# Redesigning a minibinder for an RNA-binding S4 domain protein

The target is an RNA-binding S4 domain-containing protein from the FCB group of bacteria.

Target sequence: MRIDLFLKVSGLLKTRSIASRAIGSGAVKLNGVRAKASASVEAGSVIELVIPDGTELTLKVLVVPENTNVSRKDRKSLYSVLSREE

Starting binder: MKKRIKKKLKKLFKKYGLEKAYKKLIKLYEEYGSKESIEYYKSFIYEKSKEARKELEEVLEEFKKEQ

Backbone model:
Amino acid sequence: MRIDLFLKVSGLLKTRSIASRAIGSGAVKLNGVRAKASASVEAGSVIELVIPDGTELTLKVLVVPENTNVSRKDRKSLYSVLSREE
Amino acid sequence: MKKRIKKKLKKLFKKYGLEKAYKKLIKLYEEYGSKESIEYYKSFIYEKSKEARKELEEVLEEFKKEQ
């Protein structure tokens, strides 16, 4: 799954467009390196992300869903937060 | 970006509890020179209120004139 789509379906960012802008700005790292627009994620991927309140999250992808229709209560089950720096 | 514009952006972001976002915006803007940095972080202000949006748009308009 593309990283921008994952960020949207996991509820970390509101829209795929916002996720794409975050990647282009350098606010997203994938496995320790700046994420490319074409990057895909898999279970075990480590994402570093600056979210809209300015918090820097480091998270581990637990599940990559097969489709984009993830219920609100299941969204946080797709990842675990490794650290949060306010 | 000129000091005057940075000061205005800093005050605005701090007013809405987003000083950390301001620091990250400036770091990324100065490192990469990307207009996308501004677009990503301005959405944080837009979600606060219509008044916040107007204040930010005024600062960004001044930024465009000084370019």

Every structure and outcome here is a computed prediction, with no experiment behind it.

Design 1. Binding is evaluated for L28Y with S34W, a pair predicted to hurt it. In the starting binder, our baseline, L28 on helix 2 rests against the target's G26 and A27, while S34 on helix 3 just grazes target G24. The variant cannot be placed reliably on the target. Such small target residues bring the binder close to the backbone, so there may be too little room for a new aromatic ring, though either substitution could be responsible.

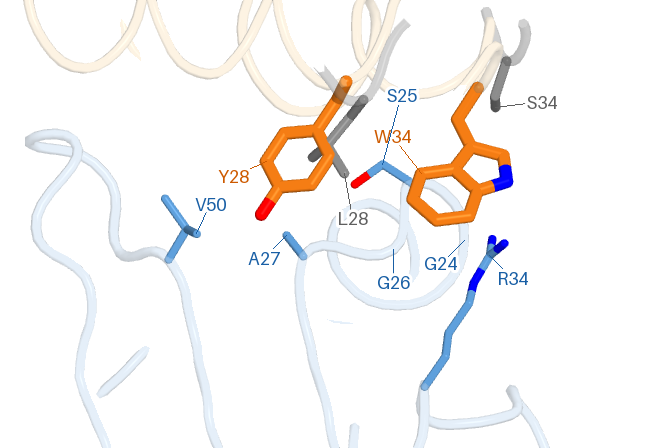
S34W and L28Y near target G24, G26 and A27, with old side chains in gray, new ones in orange and target residues in blue. These views use one predicted model apiece and draw its polar contacts as dashes; the description keeps to bonds found in a majority of the models.

Design 2. With Y40N, the binder's predicted grip on the target loosens. Y40, on helix 3, lies against the target's I18, R21, A22 and A27 and forms a hydrogen bond with the backbone of V50. With asparagine there, no dependable complex emerges. An amide can make hydrogen bonds too, but this short, polar side chain probably cannot reach the same partner or cover the same largely nonpolar patch.

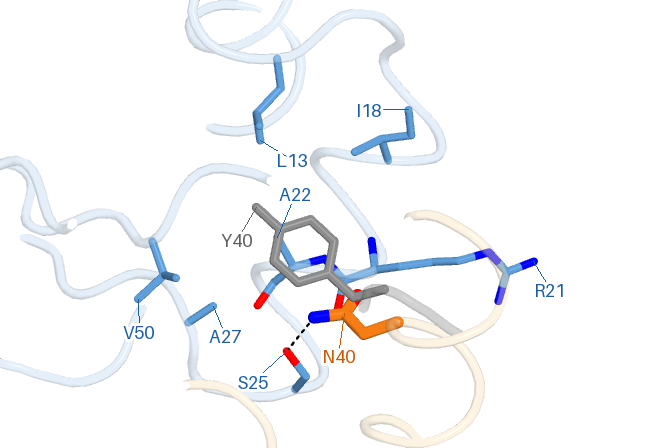
Y40N among target I18, R21, A22, A27 and V50.

Design 3. For S37A, Y41M and F44V together, the model reports impaired binding. In the baseline, S37 brushes the target's S25, Y41 leans on V50, and F44 covers I51 and P52. The variant's placement is uncertain. Removing two rings from the same face of helix 3 plausibly costs nonpolar contact, but the three substitutions cannot be judged separately.

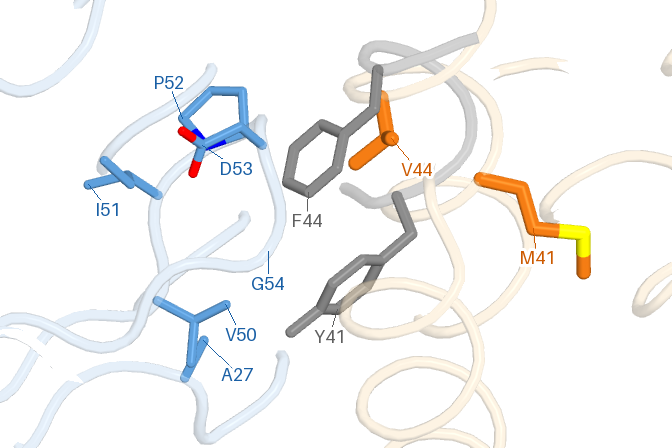
F44V and Y41M near target V50, I51 and P52, with the variant laid onto the earlier design's pose.

Design 4. S43A is tested alone and neither helps nor hurts predicted binding. S43, on helix 3, has no lasting contact with the target, which would fit a small effect from removing its hydroxyl. The variant's position on the target is too uncertain to say what the alanine does. The starting binder remains the baseline.

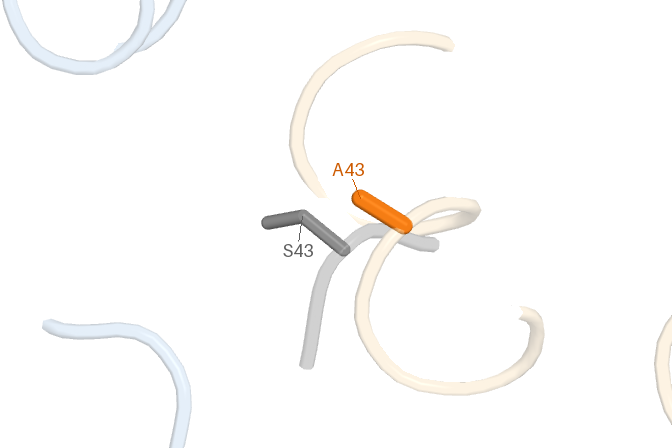
S43A, with no target residue close enough to be drawn.

Design 5. The modelled grip of the K42E and Y46E variant tightens. Neither helix 3 position touches the target consistently before or after, so direct contacts do not explain the gain. One possibility is electrostatic: losing a lysine and adding two glutamates makes this lysine-rich binder less positive, which could suit a target surface bearing K14 and R21. Both substitutions enter the baseline.

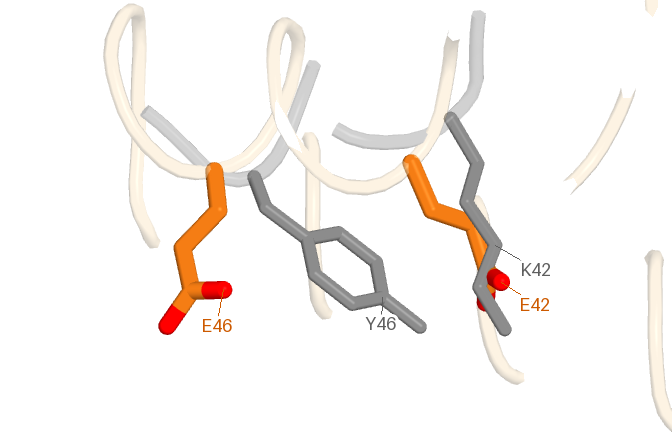
K42E and Y46E, with no target residue near enough to appear.

Design 6. Y40S with E47P gives severely impaired binding in the model. In the new baseline, Y40 keeps its earlier contacts and also reaches target P52, while E47 forms a salt bridge with target K14. The variant finds no convincing way to sit on the target. Serine offers little of a ring's surface, and proline removes a charge and tends to disrupt helices, so either could account for the loss.

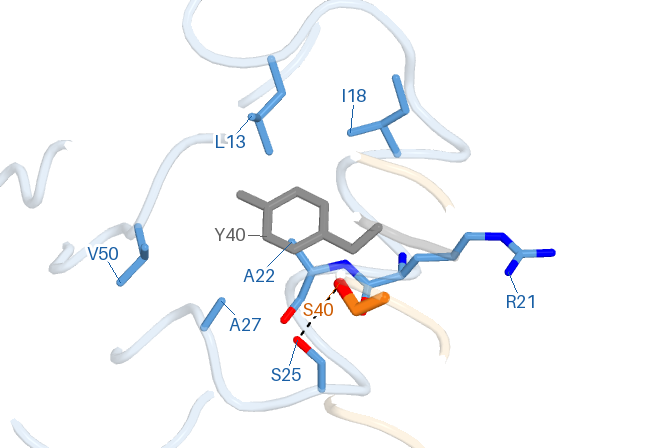
Y40S facing target I18, R21, A22, A27 and V50.

Design 7. Y32W, E39K and Y40E are evaluated together and hurt predicted binding badly. Beforehand, Y32 on helix 2 lies against the target's G26 and R34, E39 skims R21, and Y40 fills its usual patch. Afterwards, the model cannot settle on a complex. Glutamate at 40 would put a charge on a mostly nonpolar surface, lysine at 39 could repel the arginine, and tryptophan may be too bulky at 32. None is singled out, although every design that has made position 40 polar has fared worse.

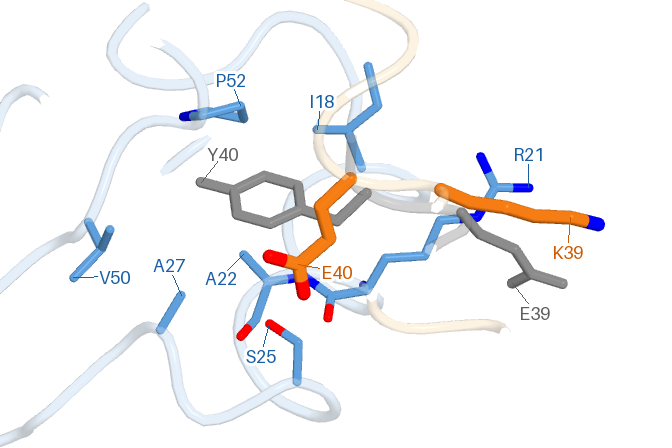
Y40E and E39K near target I18, R21, A27 and V50, with the variant superimposed on the earlier design's pose.

Design 8. With E39M and Y41F, the predicted grip neither tightens nor loosens appreciably. M39 rests on the target's R21, which E39 only skimmed, and F41 touches target V50 as well as the P52 that Y41 reached. Elsewhere, binder K24 gains a hydrogen bond to the backbone of target G54, and Y40 gains contact with V50. More contacts need not mean a better design: here they may simply offset the loss of a negative charge near arginine. The baseline is unchanged.

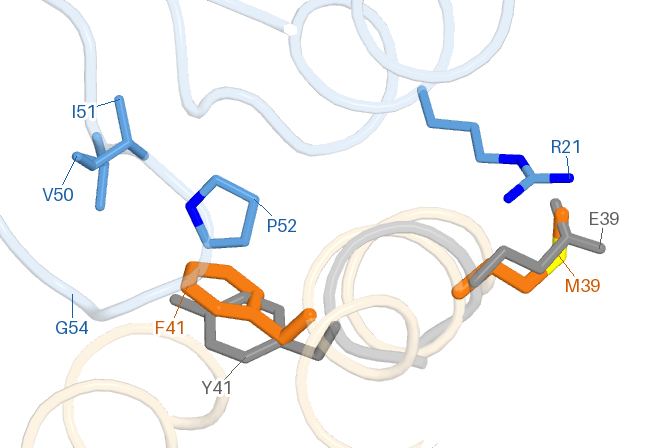
Y41F and E39M alongside target R21, V50 and P52.

Design 9. The model's output for Y41L alone is greatly impaired binding. Y41 sits against target P52, and with leucine in its place the binder has no trustworthy pose. Since phenylalanine was tolerated in design 8, the ring seems to matter more than the hydroxyl in this baseline, perhaps because a flat aromatic face fits well against proline.

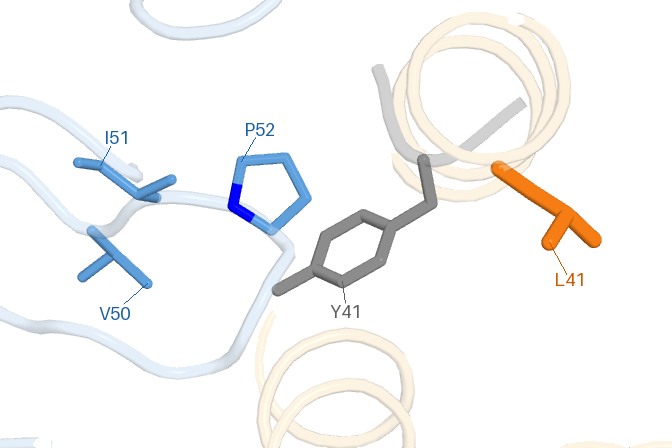
Y41L near target V50, I51 and P52, with the variant overlaid on the earlier design's pose.

Design 10. S43A is evaluated again, now alongside E42 and E46, and it helps predicted binding. In this baseline, S43 touches the target's I18 and forms a hydrogen bond with R21. Alanine keeps the I18 contact and gives up the bond, while binder L28 loses touch with target G26. The contacts alone do not explain the gain, but alanine favors helices and may be a better neighbor for isoleucine. Unlike in design 4, the position starts out at the interface, which could be why it now matters. A43 is carried forward.

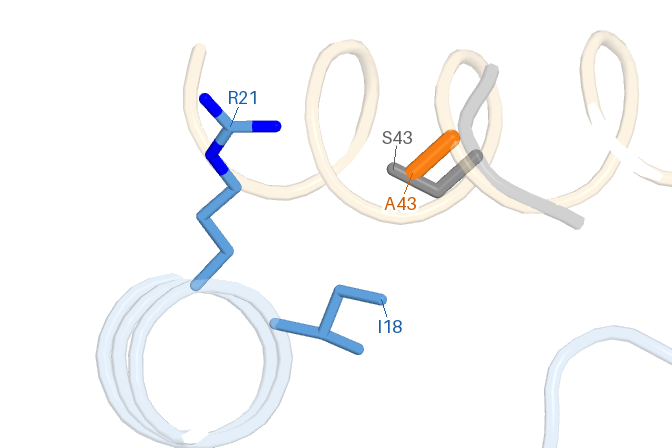
S43A beside target I18 and R21.

Design 11. The predicted grip of the E39K and F44L variant loosens sharply. E39 now lies against the target's R21, and F44 against P52 and D53; the variant yields no reliable arrangement. Both designs containing E39K have done much worse, consistent with repulsion between lysine and arginine. Both also remove or replace an aromatic contact, however, so the charge reversal is only a suspect.

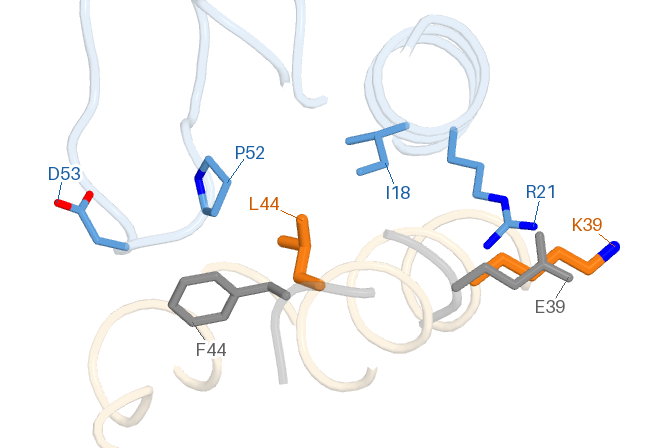
F44L and E39K near target I18, R21, P52 and D53.

Design 12. For K27E with E36P, the model returns impaired binding. K27, on helix 2, has only a glancing contact with target E56, and E27 has none that persists. P36 meets the target's G24 and S25 just as E36 did, but neighboring binder S37 loses contact with S25. Proline may subtly reshape this end of helix 3, or the new glutamate may be unwelcome near the acidic E56.

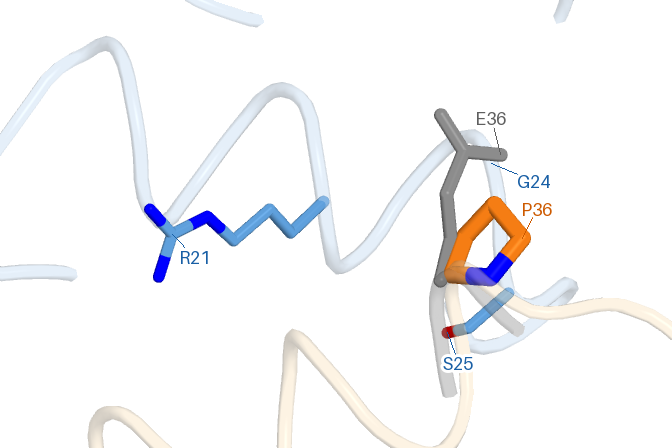
E36P next to target R21, G24 and S25.

Design 13. Binding is evaluated for L28I, Y40F and F44V, which together are predicted to hurt it greatly. In the baseline, L28 touches target A27, Y40 spans its patch and bonds to the backbone of target V50, and F44 covers target P52 and D53. The variant has no well-defined pose. Losing the hydrogen bond while also shrinking position 44 may be more than this arrangement can absorb, though the share of each substitution is unknown.

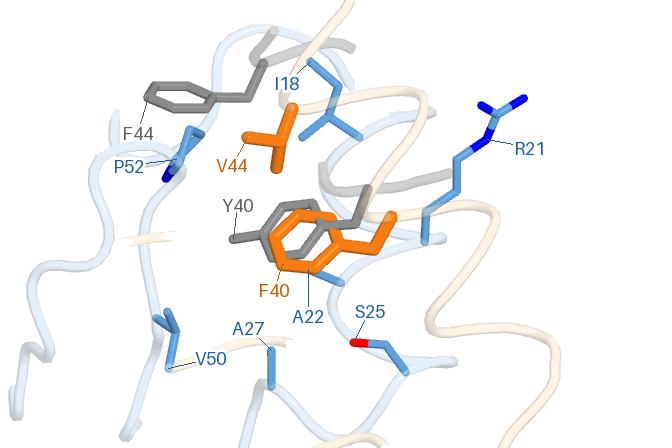
Y40F and F44V near target I18, R21, A27, V50 and P52.

Design 14. With L28I alone, the modelled grip stays about the same. Isoleucine reaches the target's G26 as well as A27. Binder K24 gains hydrogen bonds to the backbone of target G54 and E85, and E42 gains a salt bridge with target R21. Against that, K24, Y41 and F44 lose contact with target V50, P52 and D53, respectively. The trade appears even, suggesting that L28I was not the main problem in design 13. The baseline keeps leucine.

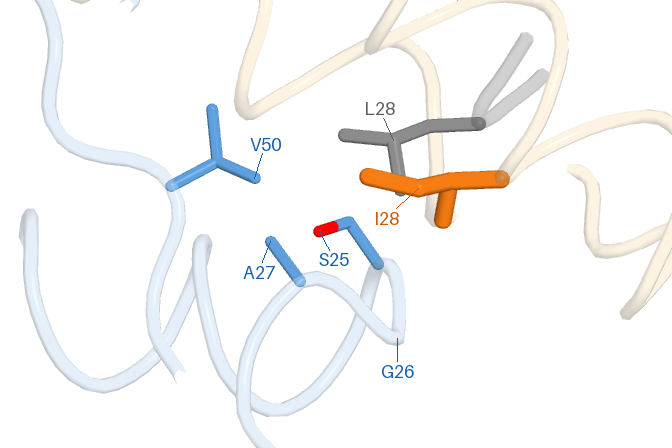
L28I beside target G26, A27 and V50.

Design 15. The model's verdict on A21V, Y41L and E47T is improved binding, and the binder shifts on the target. V21, on helix 2, touches target D53 as alanine did. L41 lets go of target P52, while T47 trades the salt bridge with K14 for contact with I18 and P52. Binder L28 regains target G26, and E36 leaves G24 to form a salt bridge with R34. Binder K24 loses contact with target G54, and S34 loses a hydrogen bond to the G24 backbone. Y41L was very damaging alone, so its companions presumably allow a pose that no longer needs that ring. All three join the baseline.

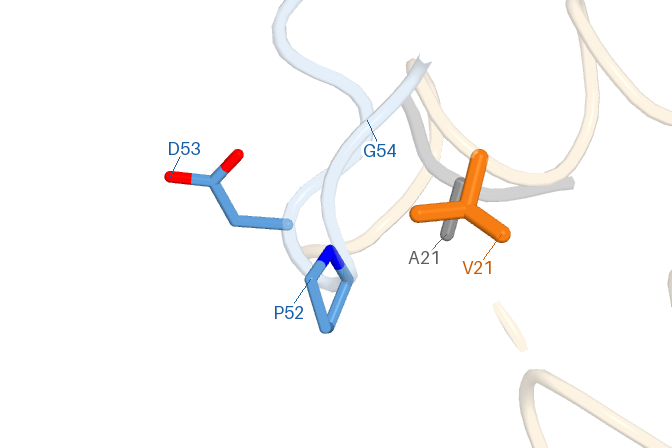
A21V near target P52, D53 and G54.

Design 16. Y40F is tested by itself and helps predicted binding. Since the shift, Y40 has touched target A27 and V50 without its old backbone hydrogen bond. F40 sits against target S25 and A27; meanwhile binder L18 picks up target D53, and K24 loses its salt bridge with target E56. A hydroxyl with no partner on the target can be costly to bury, which may explain why removing it pays here, whereas in design 13 it still had a bond to lose. F40 is kept.

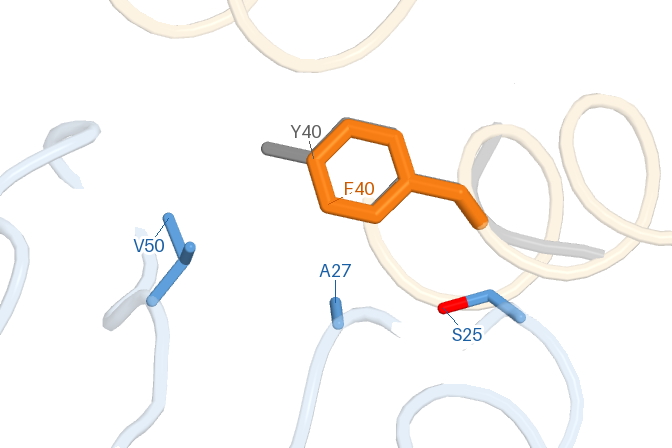
Y40F with target S25, A27 and V50.

Design 17. With F44V, the predicted grip tightens. F44 now only grazes the target's P52, whereas valine settles against it. Binder V21 recovers contact with target D53 and K24 regains its salt bridge with E56, while binder L18 loses D53 and T47 loses target I18. The smaller side chain probably fits the shifted interface better. F44V also appeared in designs 3 and 13, but with other substitutions and in baselines where the ring made fuller contact. V44 is kept.

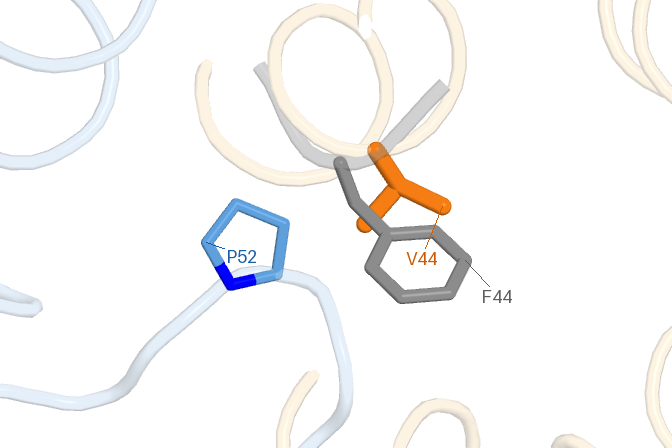
F44V beside target P52.

Design 17 is the best overall, with predicted binding far better than the starting binder's and a confidently modelled interface. It carries A21V, Y40F, Y41L, K42E, S43A, F44V, Y46E and E47T.

Final binder: MKKRIKKKLKKLFKKYGLEKVYKKLIKLYEEYGSKESIEFLEAVIETKSKEARKELEEVLEEFKKEQ

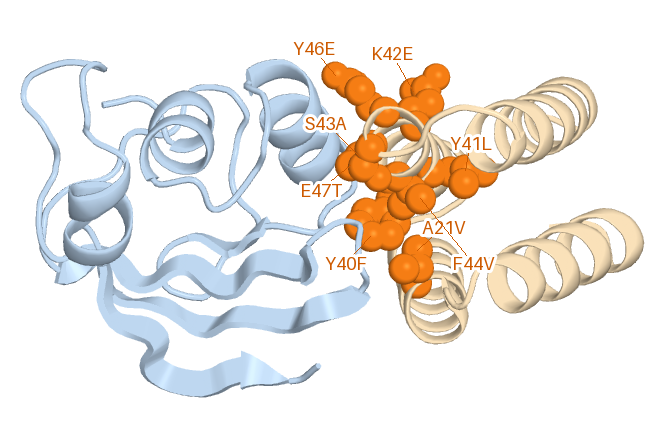
The whole final complex, with the target in pale blue, the binder in pale orange and side chains that differ from the start as orange spheres.

For this target, the predictions favor a nonpolar center supplied by helix 3. Binder position 40 carries it with an aromatic ring, finally phenylalanine, against the target's S25, A27, V50 and P52. Compact V44 and T47 also meet P52, and a small A43 fits against target R21. From helix 2, leucine or isoleucine at 28 suits target A27, Y32 covers G26 and R34, and V21 touches D53.

Around that center, the predictions favor complementary charges. Binder E39, E42 and E46 all form salt bridges with target R21, and E46 also makes hydrogen bonds to T15 and S17. Binder E36 pairs with target R34. Across the interface, binder K24 pairs with target E56 and E85, while K20 rests against G54 and E86.

The predictions argue against polar replacements for the ring at 40. Less firmly, since these came only in combinations, they discourage lysine at 39, proline at 36 or 47, and new bulky rings at 28 or 34. Preferences at 40, 41 and 44 appear to depend on the pose: the original aromatics suit the early arrangement, while F40, L41 and V44 are favored together once the binder has shifted.